# Minibinder variants against a MarR family regulator

The target was a DNA-binding transcriptional regulator of the MarR family from Eubacteriales.

Target sequence: MKKTLAFFTTFLYKDFSKFCNEKLQKIGLSKGLLYFVIYIGRHPKCSPGNLSSELRFDSGHTTRALEKLVQNEFVLREKSESDKRAYILSLTEKGEEALKVIYSLFSQWDEKVFSDIEEDERTQLISLMEKIIQKKGENKWNIQ

Starting binder: MSKREEFEEFMEDLREEMGFFIGLLLYWAEENNDEELKEIAKEISEWFQKEMKKLFDEFLKNQ

Backbone model:
Amino acid sequence: MKKTLAFFTTFLYKDFSKFCNEKLQKIGLSKGLLYFVIYIGRHPKCSPGNLSSELRFDSGHTTRALEKLVQNEFVLREKSESDKRAYILSLTEKGEEALKVIYSLFSQWDEKVFSDIEEDERTQLISLMEKIIQKKGENKWNIQ
Amino acid sequence: MSKREEFEEFMEDLREEMGFFIGLLLYWAEENNDEELKEIAKEISEWFQKEMKKLFDEFLKNQ
């Protein structure tokens, strides 16, 4: 059977997911929690409620995720001075280092994937992928 | 491993994979100022939470 684009995208996603898991596990961070670290880094002193709303997670799941991040010392949870019923969240120094690791994953995986590919071929591939996603003459969302 | 422990491990694996996928969608939506993609990611997250609840309720019913 001829391999289609769906095969390649599925394979590459699986490879990227495995790559991220391997890199994040070395620092003790579950890949499932990577966006929690990103969000808190971008919104210091945010609340658990901000996270639940952003992700549309129930409060129980958000609480469990934050407990893991606090226990592993990525996140600091403190009571709000303005509302003592609420907690505020920030990254620890370890959390800031984890954020740097997270942001490096994209370029590191590109270097792995394209290590045996010429630069002009890499550029051509990215250009073609952009064309596929945007499709001329259509609304942005026709590419769902 | 007990049936309960196997189920809970399965549920945790699902949360990890979907949290990663949803997290990537949210990241790229923000990087591109793509509010429609951001809303899609949130809808997927909400759908996933509802499906997880259904699976949990079904497990308890069949205990």

All structures and effects on binding described here came from prediction, not from laboratory measurement.

## Contacts along both binder helices

The first variant changed L to N at position 24 and S to N at position 45. According to the prediction, it bound far worse than the starting design. L24 had rested against the target's F16 and F106, which N24 only grazed, while N45 kept serine's hydrogen bond to the target's L55 backbone. A polar amide probably suited the aromatic patch poorly, though either mutation could have contributed.

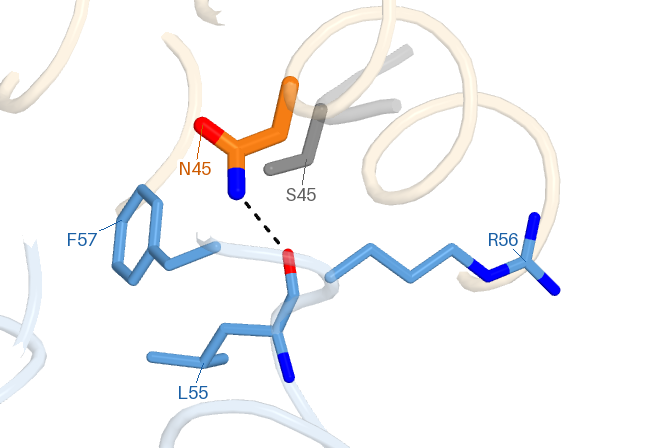
S to N at binder position 45 beside target L55, R56 and F57, with the old side chain gray, the new one orange and target residues blue. Only one of the repeated predictions is pictured each time, with dashes for its possible hydrogen bonds; the text goes by what most predictions agree on, which may be fewer bonds.

For F to I at position 20 with L to M at position 37, the model gave severely impaired binding. The F20 ring had spanned the target's Y13, F16, S17, C20, K31 and L34, whereas isoleucine reached only C20 and K31. M37 still met the target's W141, so the poorly filled site around position 20 was the likelier cause.

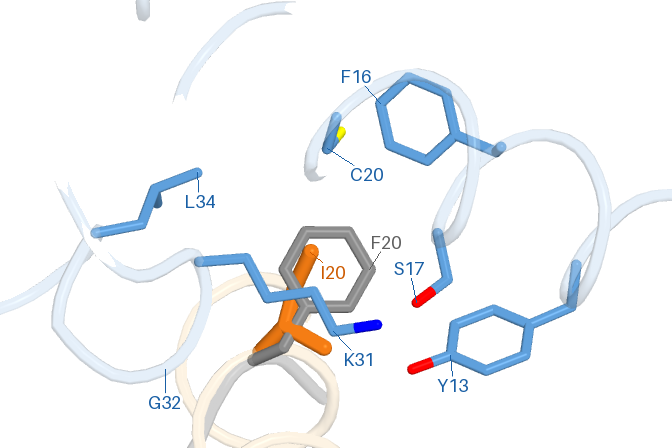
F to I at binder position 20, with target Y13, F16, C20, K31 and L34.

With E to D at position 36 and K to F at position 42, predicted binding ended up about as before. The shorter D36 almost lost touch with the target's W141. F42 gave up lysine's salt bridge to the target's E54 but still lay against R56, suggesting that the bridge was replaceable.

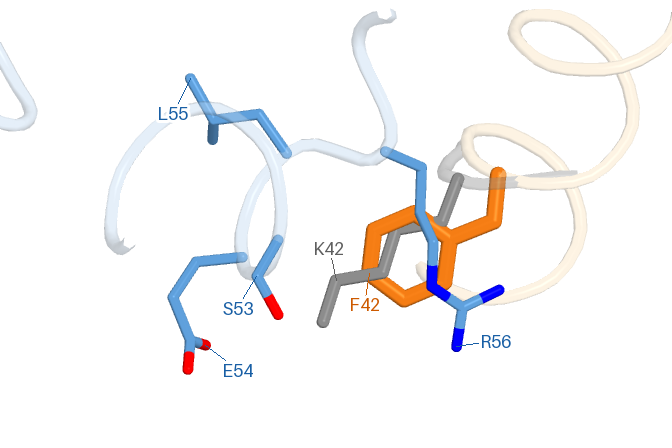
K to F at binder position 42, with target E54, L55 and R56.

After K to F at position 42 and Q to N at position 49, modelled binding was better than that of the running best. F42 again lay against the target's R56. Q49 had only touched the target's F57, but the shorter N49 also hydrogen-bonded to the backbone of R56 and D58. Since F42 had brought no gain alongside D36, these bonds plausibly explained the improvement. Both mutations were carried forward.

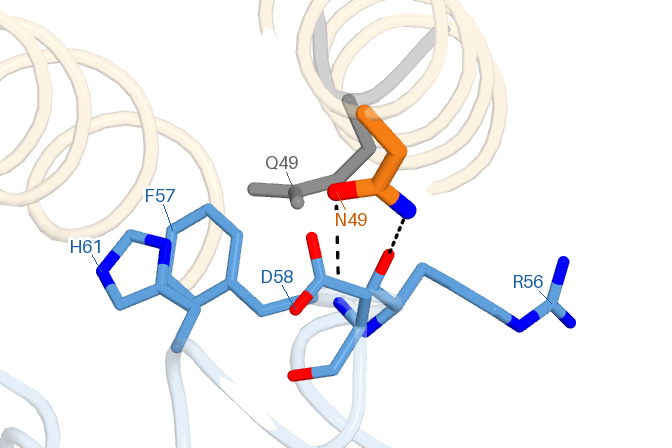
Q to N at binder position 49, with target R56, F57 and D58.

## Helix 1 and the target's basic residues

Changing E to L at position 12 and F to L at position 20 gave a variant predicted to bind far worse than the running best. L12 could not replace glutamate's salt bridge to the target's K68. L20 retained the target's S17, C20 and K31 but lost Y13, F16 and L34. A charge pair and aromatic contacts vanished together, leaving their shares unresolved.

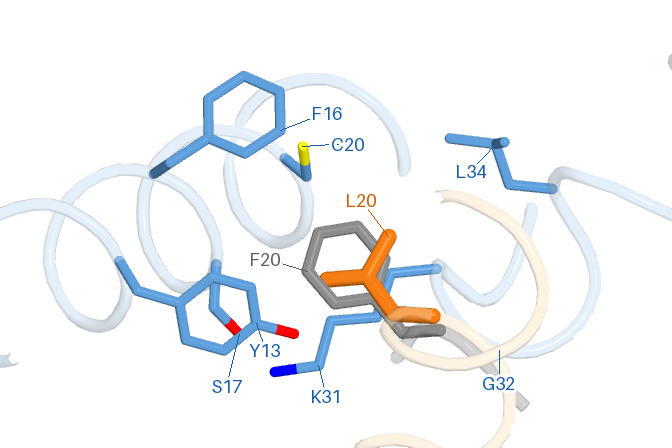
F to L at binder position 20, with target Y13, F16, S17, C20 and K31.

Model output for E to I at position 30 with F to H at position 48 was impaired binding. E30 had hydrogen-bonded to the target's Y35 and formed a salt bridge with R42; isoleucine could do neither. H48 made firmer contact with the target's F57 than phenylalanine had, which apparently did not make up for the missing carboxylate.

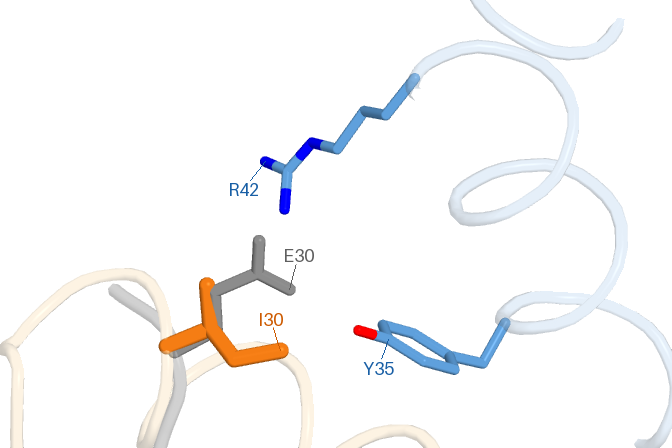
E to I at binder position 30, with target Y35 and R42.

As for R to L at position 15 and E to K at position 31, the binder was predicted to bind worse. L15 stayed against the target's H61 and removed a positive charge from beside R64. K31, however, made no lasting contact where E31 had paired with the target's R42. Reversing the charge near that arginine was the likelier liability.

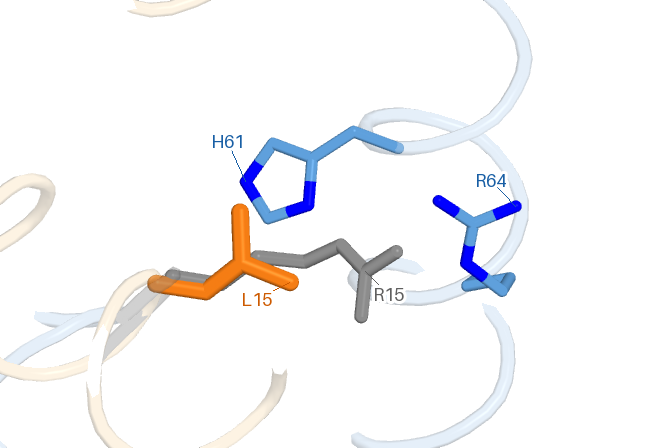
R to L at binder position 15, with target H61 and R64.

Computed binding after G to M at position 23 and E to T at position 31 fell far below that of the running best. M23 reached the target's L34 and Y35, but the binder's F20 lost L34, and T31 abandoned the salt bridge to the target's R42. Methionine may have crowded a spot where glycine let the helix lie close.

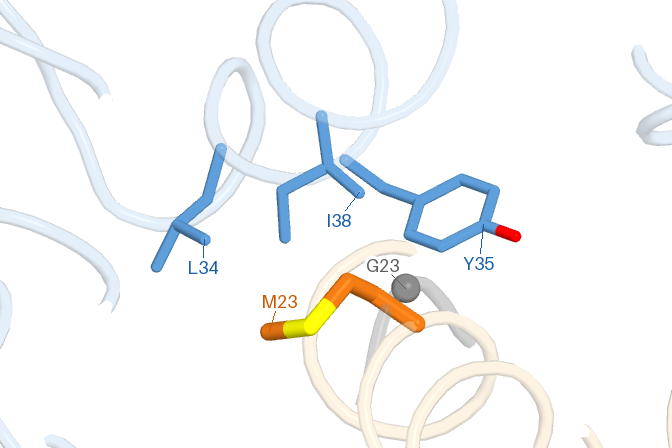
G to M at binder position 23, with target L34, Y35 and I38.

According to the prediction, R to Y at position 15 with L to I at position 24 bound worse than the running best. Y15 kept the target's H61 and hydrogen-bonded to R64. I24 still touched the target's F16 and F106, although the binder's Y27 lost the target's I38. The contacts offered no clear explanation; isoleucine's branching near the backbone may have altered the fit.

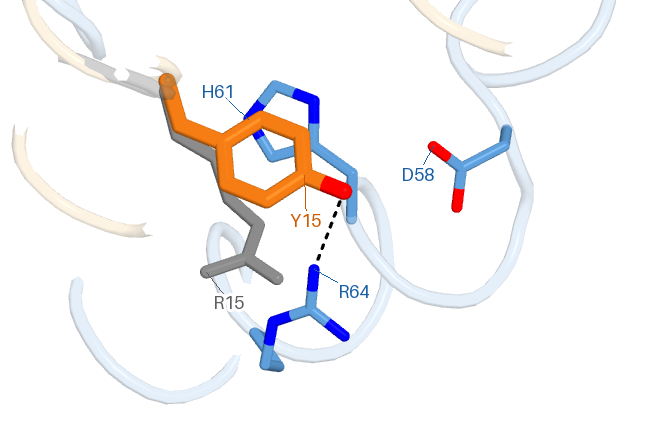
R to Y at binder position 15, with target D58, H61 and R64.

## Position 42 and the face of helix 1

For E to D at position 30 and F to Y at position 42, the model reported essentially unaltered binding. D30 preserved the hydrogen bond to the target's Y35 and the salt bridge to R42, despite lying near the acidic E54. Y42 met the target's R56 as phenylalanine had. Charge appeared to matter more than length at position 30.

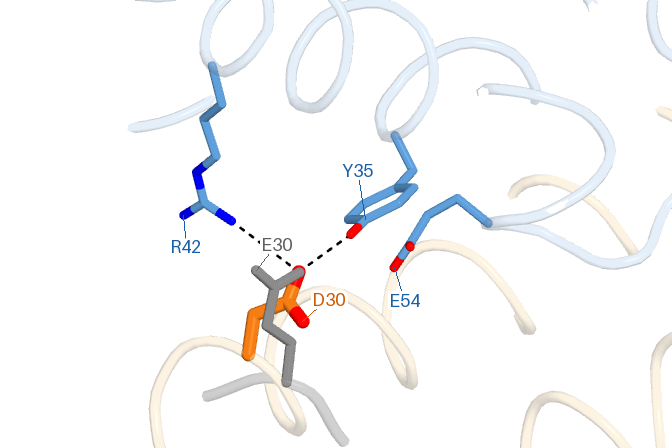
E to D at binder position 30, with target Y35, R42 and E54.

With G to A at position 19 and F to M at position 42, the binder was expected to bind about as well as before. Alanine settled against the target's G32 and F57, which glycine had scarcely reached, and M42 touched both E54 and R56. Position 42 therefore did not seem to need a ring.

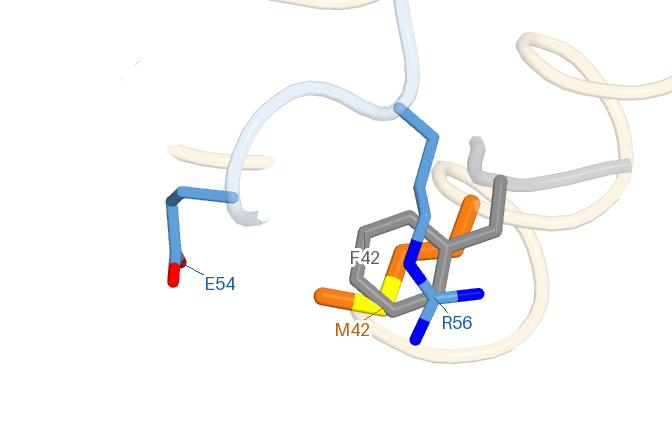
F to M at binder position 42, with target E54 and R56.

After F to W at position 20 and F to H at position 42, predicted binding was on par with the running best. W20 covered much the same site as phenylalanine and hydrogen-bonded to the target's Y13 and S17, while H42 bonded to the target's E54 backbone. The binder's L24 lost the target's F106, perhaps offsetting these additions.

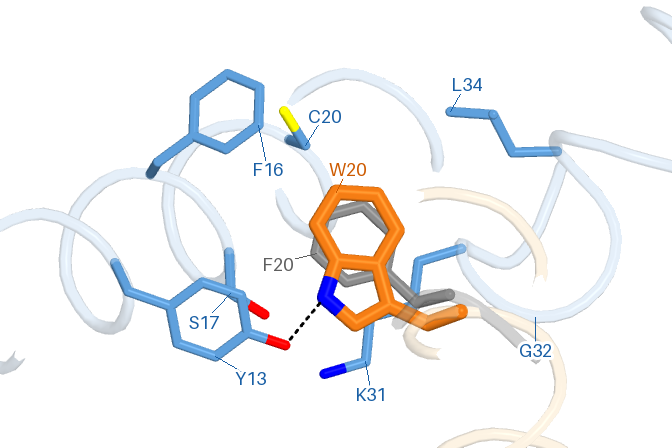
F to W at binder position 20, with target Y13, F16, S17 and L34.

The variant with Y to E at position 27 and N to H at position 49 was predicted to bind far worse. E27 formed a salt bridge with the target's R42 but lost tyrosine's contacts with Y103 and F106. H49 kept the target's F57 without the backbone bonds to R56 and D58. The new charge pair seemingly could not repay the combined losses.

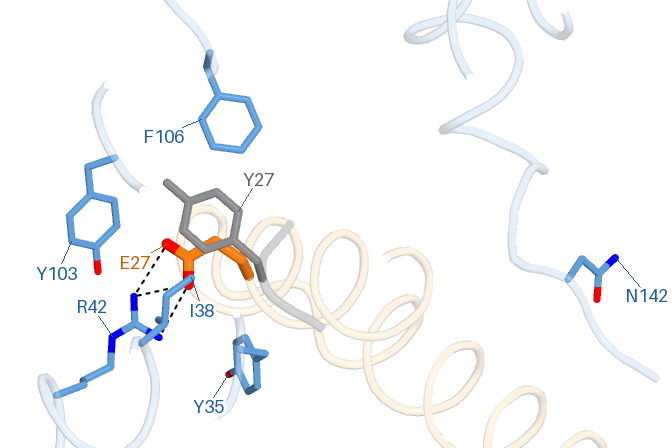
Y to E at binder position 27, with target Y35, I38, R42, Y103 and F106.

Model output for G to S at position 19 with F to L at position 20 showed little change in binding. L20 held only the target's S17 and K31, while S19 touched G32 and F57 and hydrogen-bonded to H61. Leucine at position 20 was thus tolerable here: either serine compensated, or the mutation at position 12 had caused much of the earlier drop.

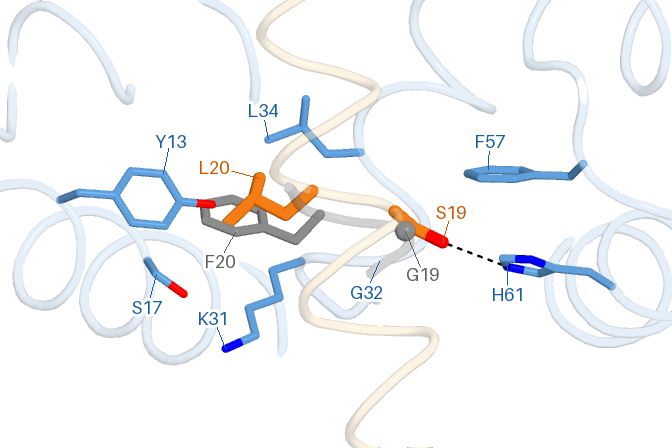
G to S at binder position 19 and F to L at position 20, with target S17, K31, G32, F57 and H61.

## Around the target's H61 and R56

As for G to Y at position 19 and L to F at position 26, the binder ended up with better predicted binding. Y19 lay against the target's F57 and H61, and F26 kept leucine's partners, the target's Y35 and L55. The binder's E16 also gained a bond to the target's G32 backbone. The rings probably filled the interface more fully, though neither was tested alone. Both joined the running best.

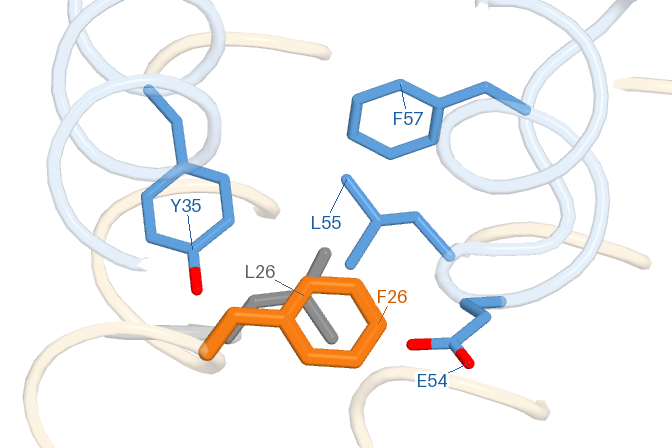
L to F at binder position 26, with target Y35, L55 and F57.

Modelled binding after R to Y at position 15 and E to D at position 16 matched the new running best. Y15 touched the target's D58 and H61, and D16 preserved the hydrogen bonds to S30 and the G32 backbone. Tyrosine's acceptance here hinted that I24 had been the earlier problem, although the surrounding binder had since changed.

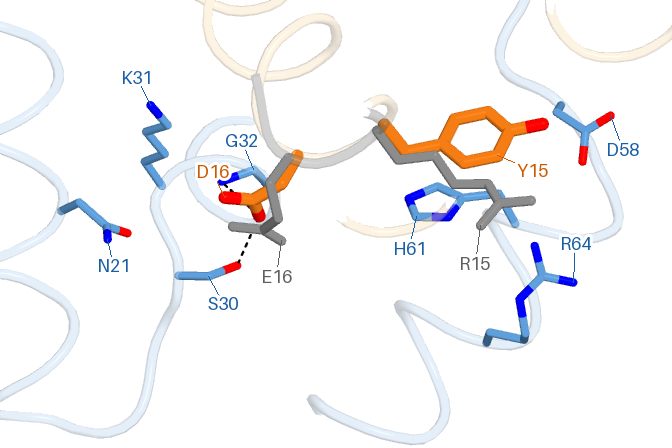
R to Y at binder position 15 and E to D at position 16, with target S30, G32, D58 and H61.

According to the prediction, R to G at position 15 with E to R at position 16 bound worse than the running best. G15 lost the target's H61, and R16 lay against the target's K31 without glutamate's bonds to S30 and G32. Losing those acceptors, bringing positive charges together and loosening the helix with glycine could all have contributed.

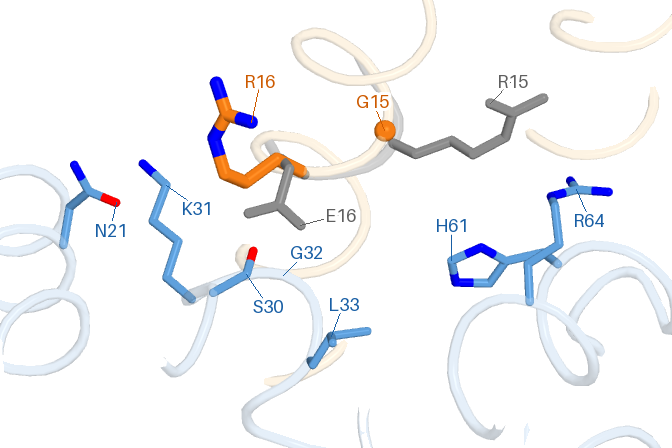
R to G at binder position 15 and E to R at position 16, with target S30, K31, G32 and H61.

For D to E at position 34 and F to W at position 42, the model left binding about the same. In the binder's loop, E34 kept the salt bridge to the target's K140 but dropped the hydrogen bond to W141. W42 stayed against the target's R56 and bonded to the E54 backbone, again suggesting a permissive position.

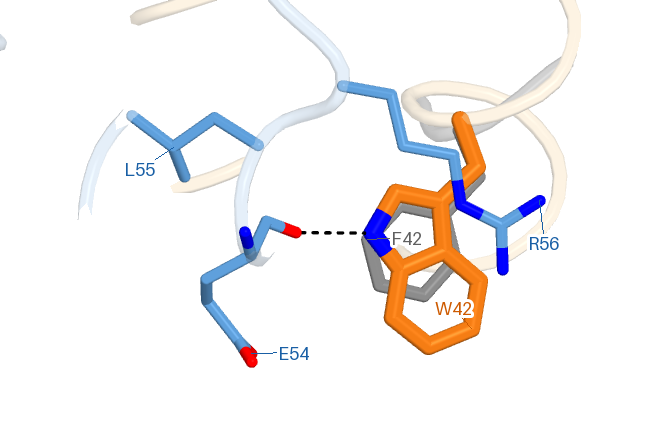
F to W at binder position 42, with target E54, L55 and R56.

With F to L at position 26 and S to D at position 45, predicted binding ended up far worse. L26 kept the target's Y35 but exchanged L55 for F57. D45 lost serine's hydrogen bonds to the target's L55 and R56 backbone, and a carboxylate cannot donate such bonds. Leucine had served in earlier designs, making aspartate the stronger suspect.

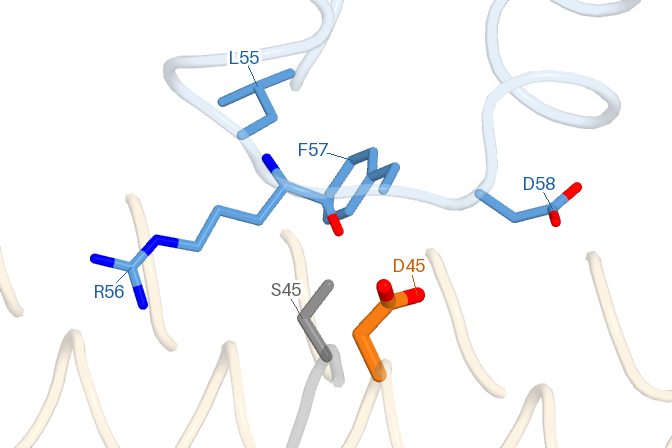
S to D at binder position 45, with target L55, R56, F57 and D58.

## The overall best

The best design carried G to Y at position 19, L to F at position 26, K to F at position 42 and Q to N at position 49. It was predicted to bind better than the start, with a confidently modelled interface.

Final binder: MSKREEFEEFMEDLREEMYFFIGLLFYWAEENNDEELKEIAFEISEWFNKEMKKLFDEFLKNQ

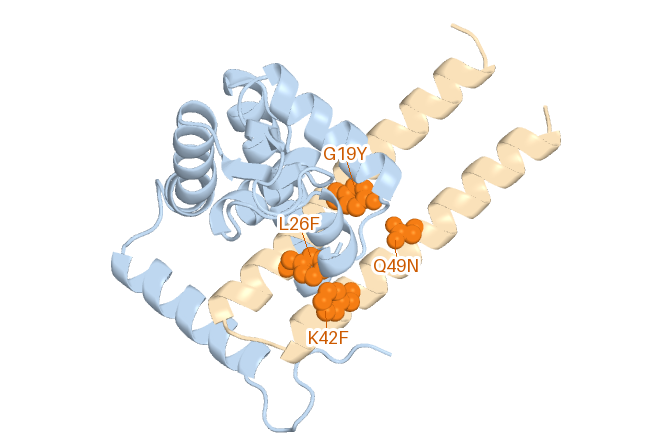
The final complex, with the target pale blue, the binder pale orange and side chains that differ from the start as orange spheres.

## What the target wants from a binder

Because mutations came in pairs, these preferences are inferences. On helix 1, the predictions favored a broad hydrophobic face: F or W at position 20 near the target's F16 and L34, L24 and Y27 against the target's F106, and rings at positions 19 and 26 against its F57 and H61 and its Y35 and L55, respectively. Leucine at position 20 held up only alongside S19.

Around that face, they favored acidic binder residues: position 12 for the target's K68, 16 for S30 and G32, 30 and 31 for R42, and 34 for K140. Either D or E served at positions 16, 30 and 34.

On helix 2, they favored small, neutral hydrogen-bonding side chains, S45 and N49, along the target's backbone from L55 to D58. Position 42 accepted F, Y, M, H or W against the target's R56.

The predictions argued against removing or reversing the negative charge at positions 12, 16, 30 and 31, and against polar replacements such as N24 or E27 on the hydrophobic face. The binder's I20, M23, I24, N45, D45 and H49 also appeared only in variants with weaker predicted binding.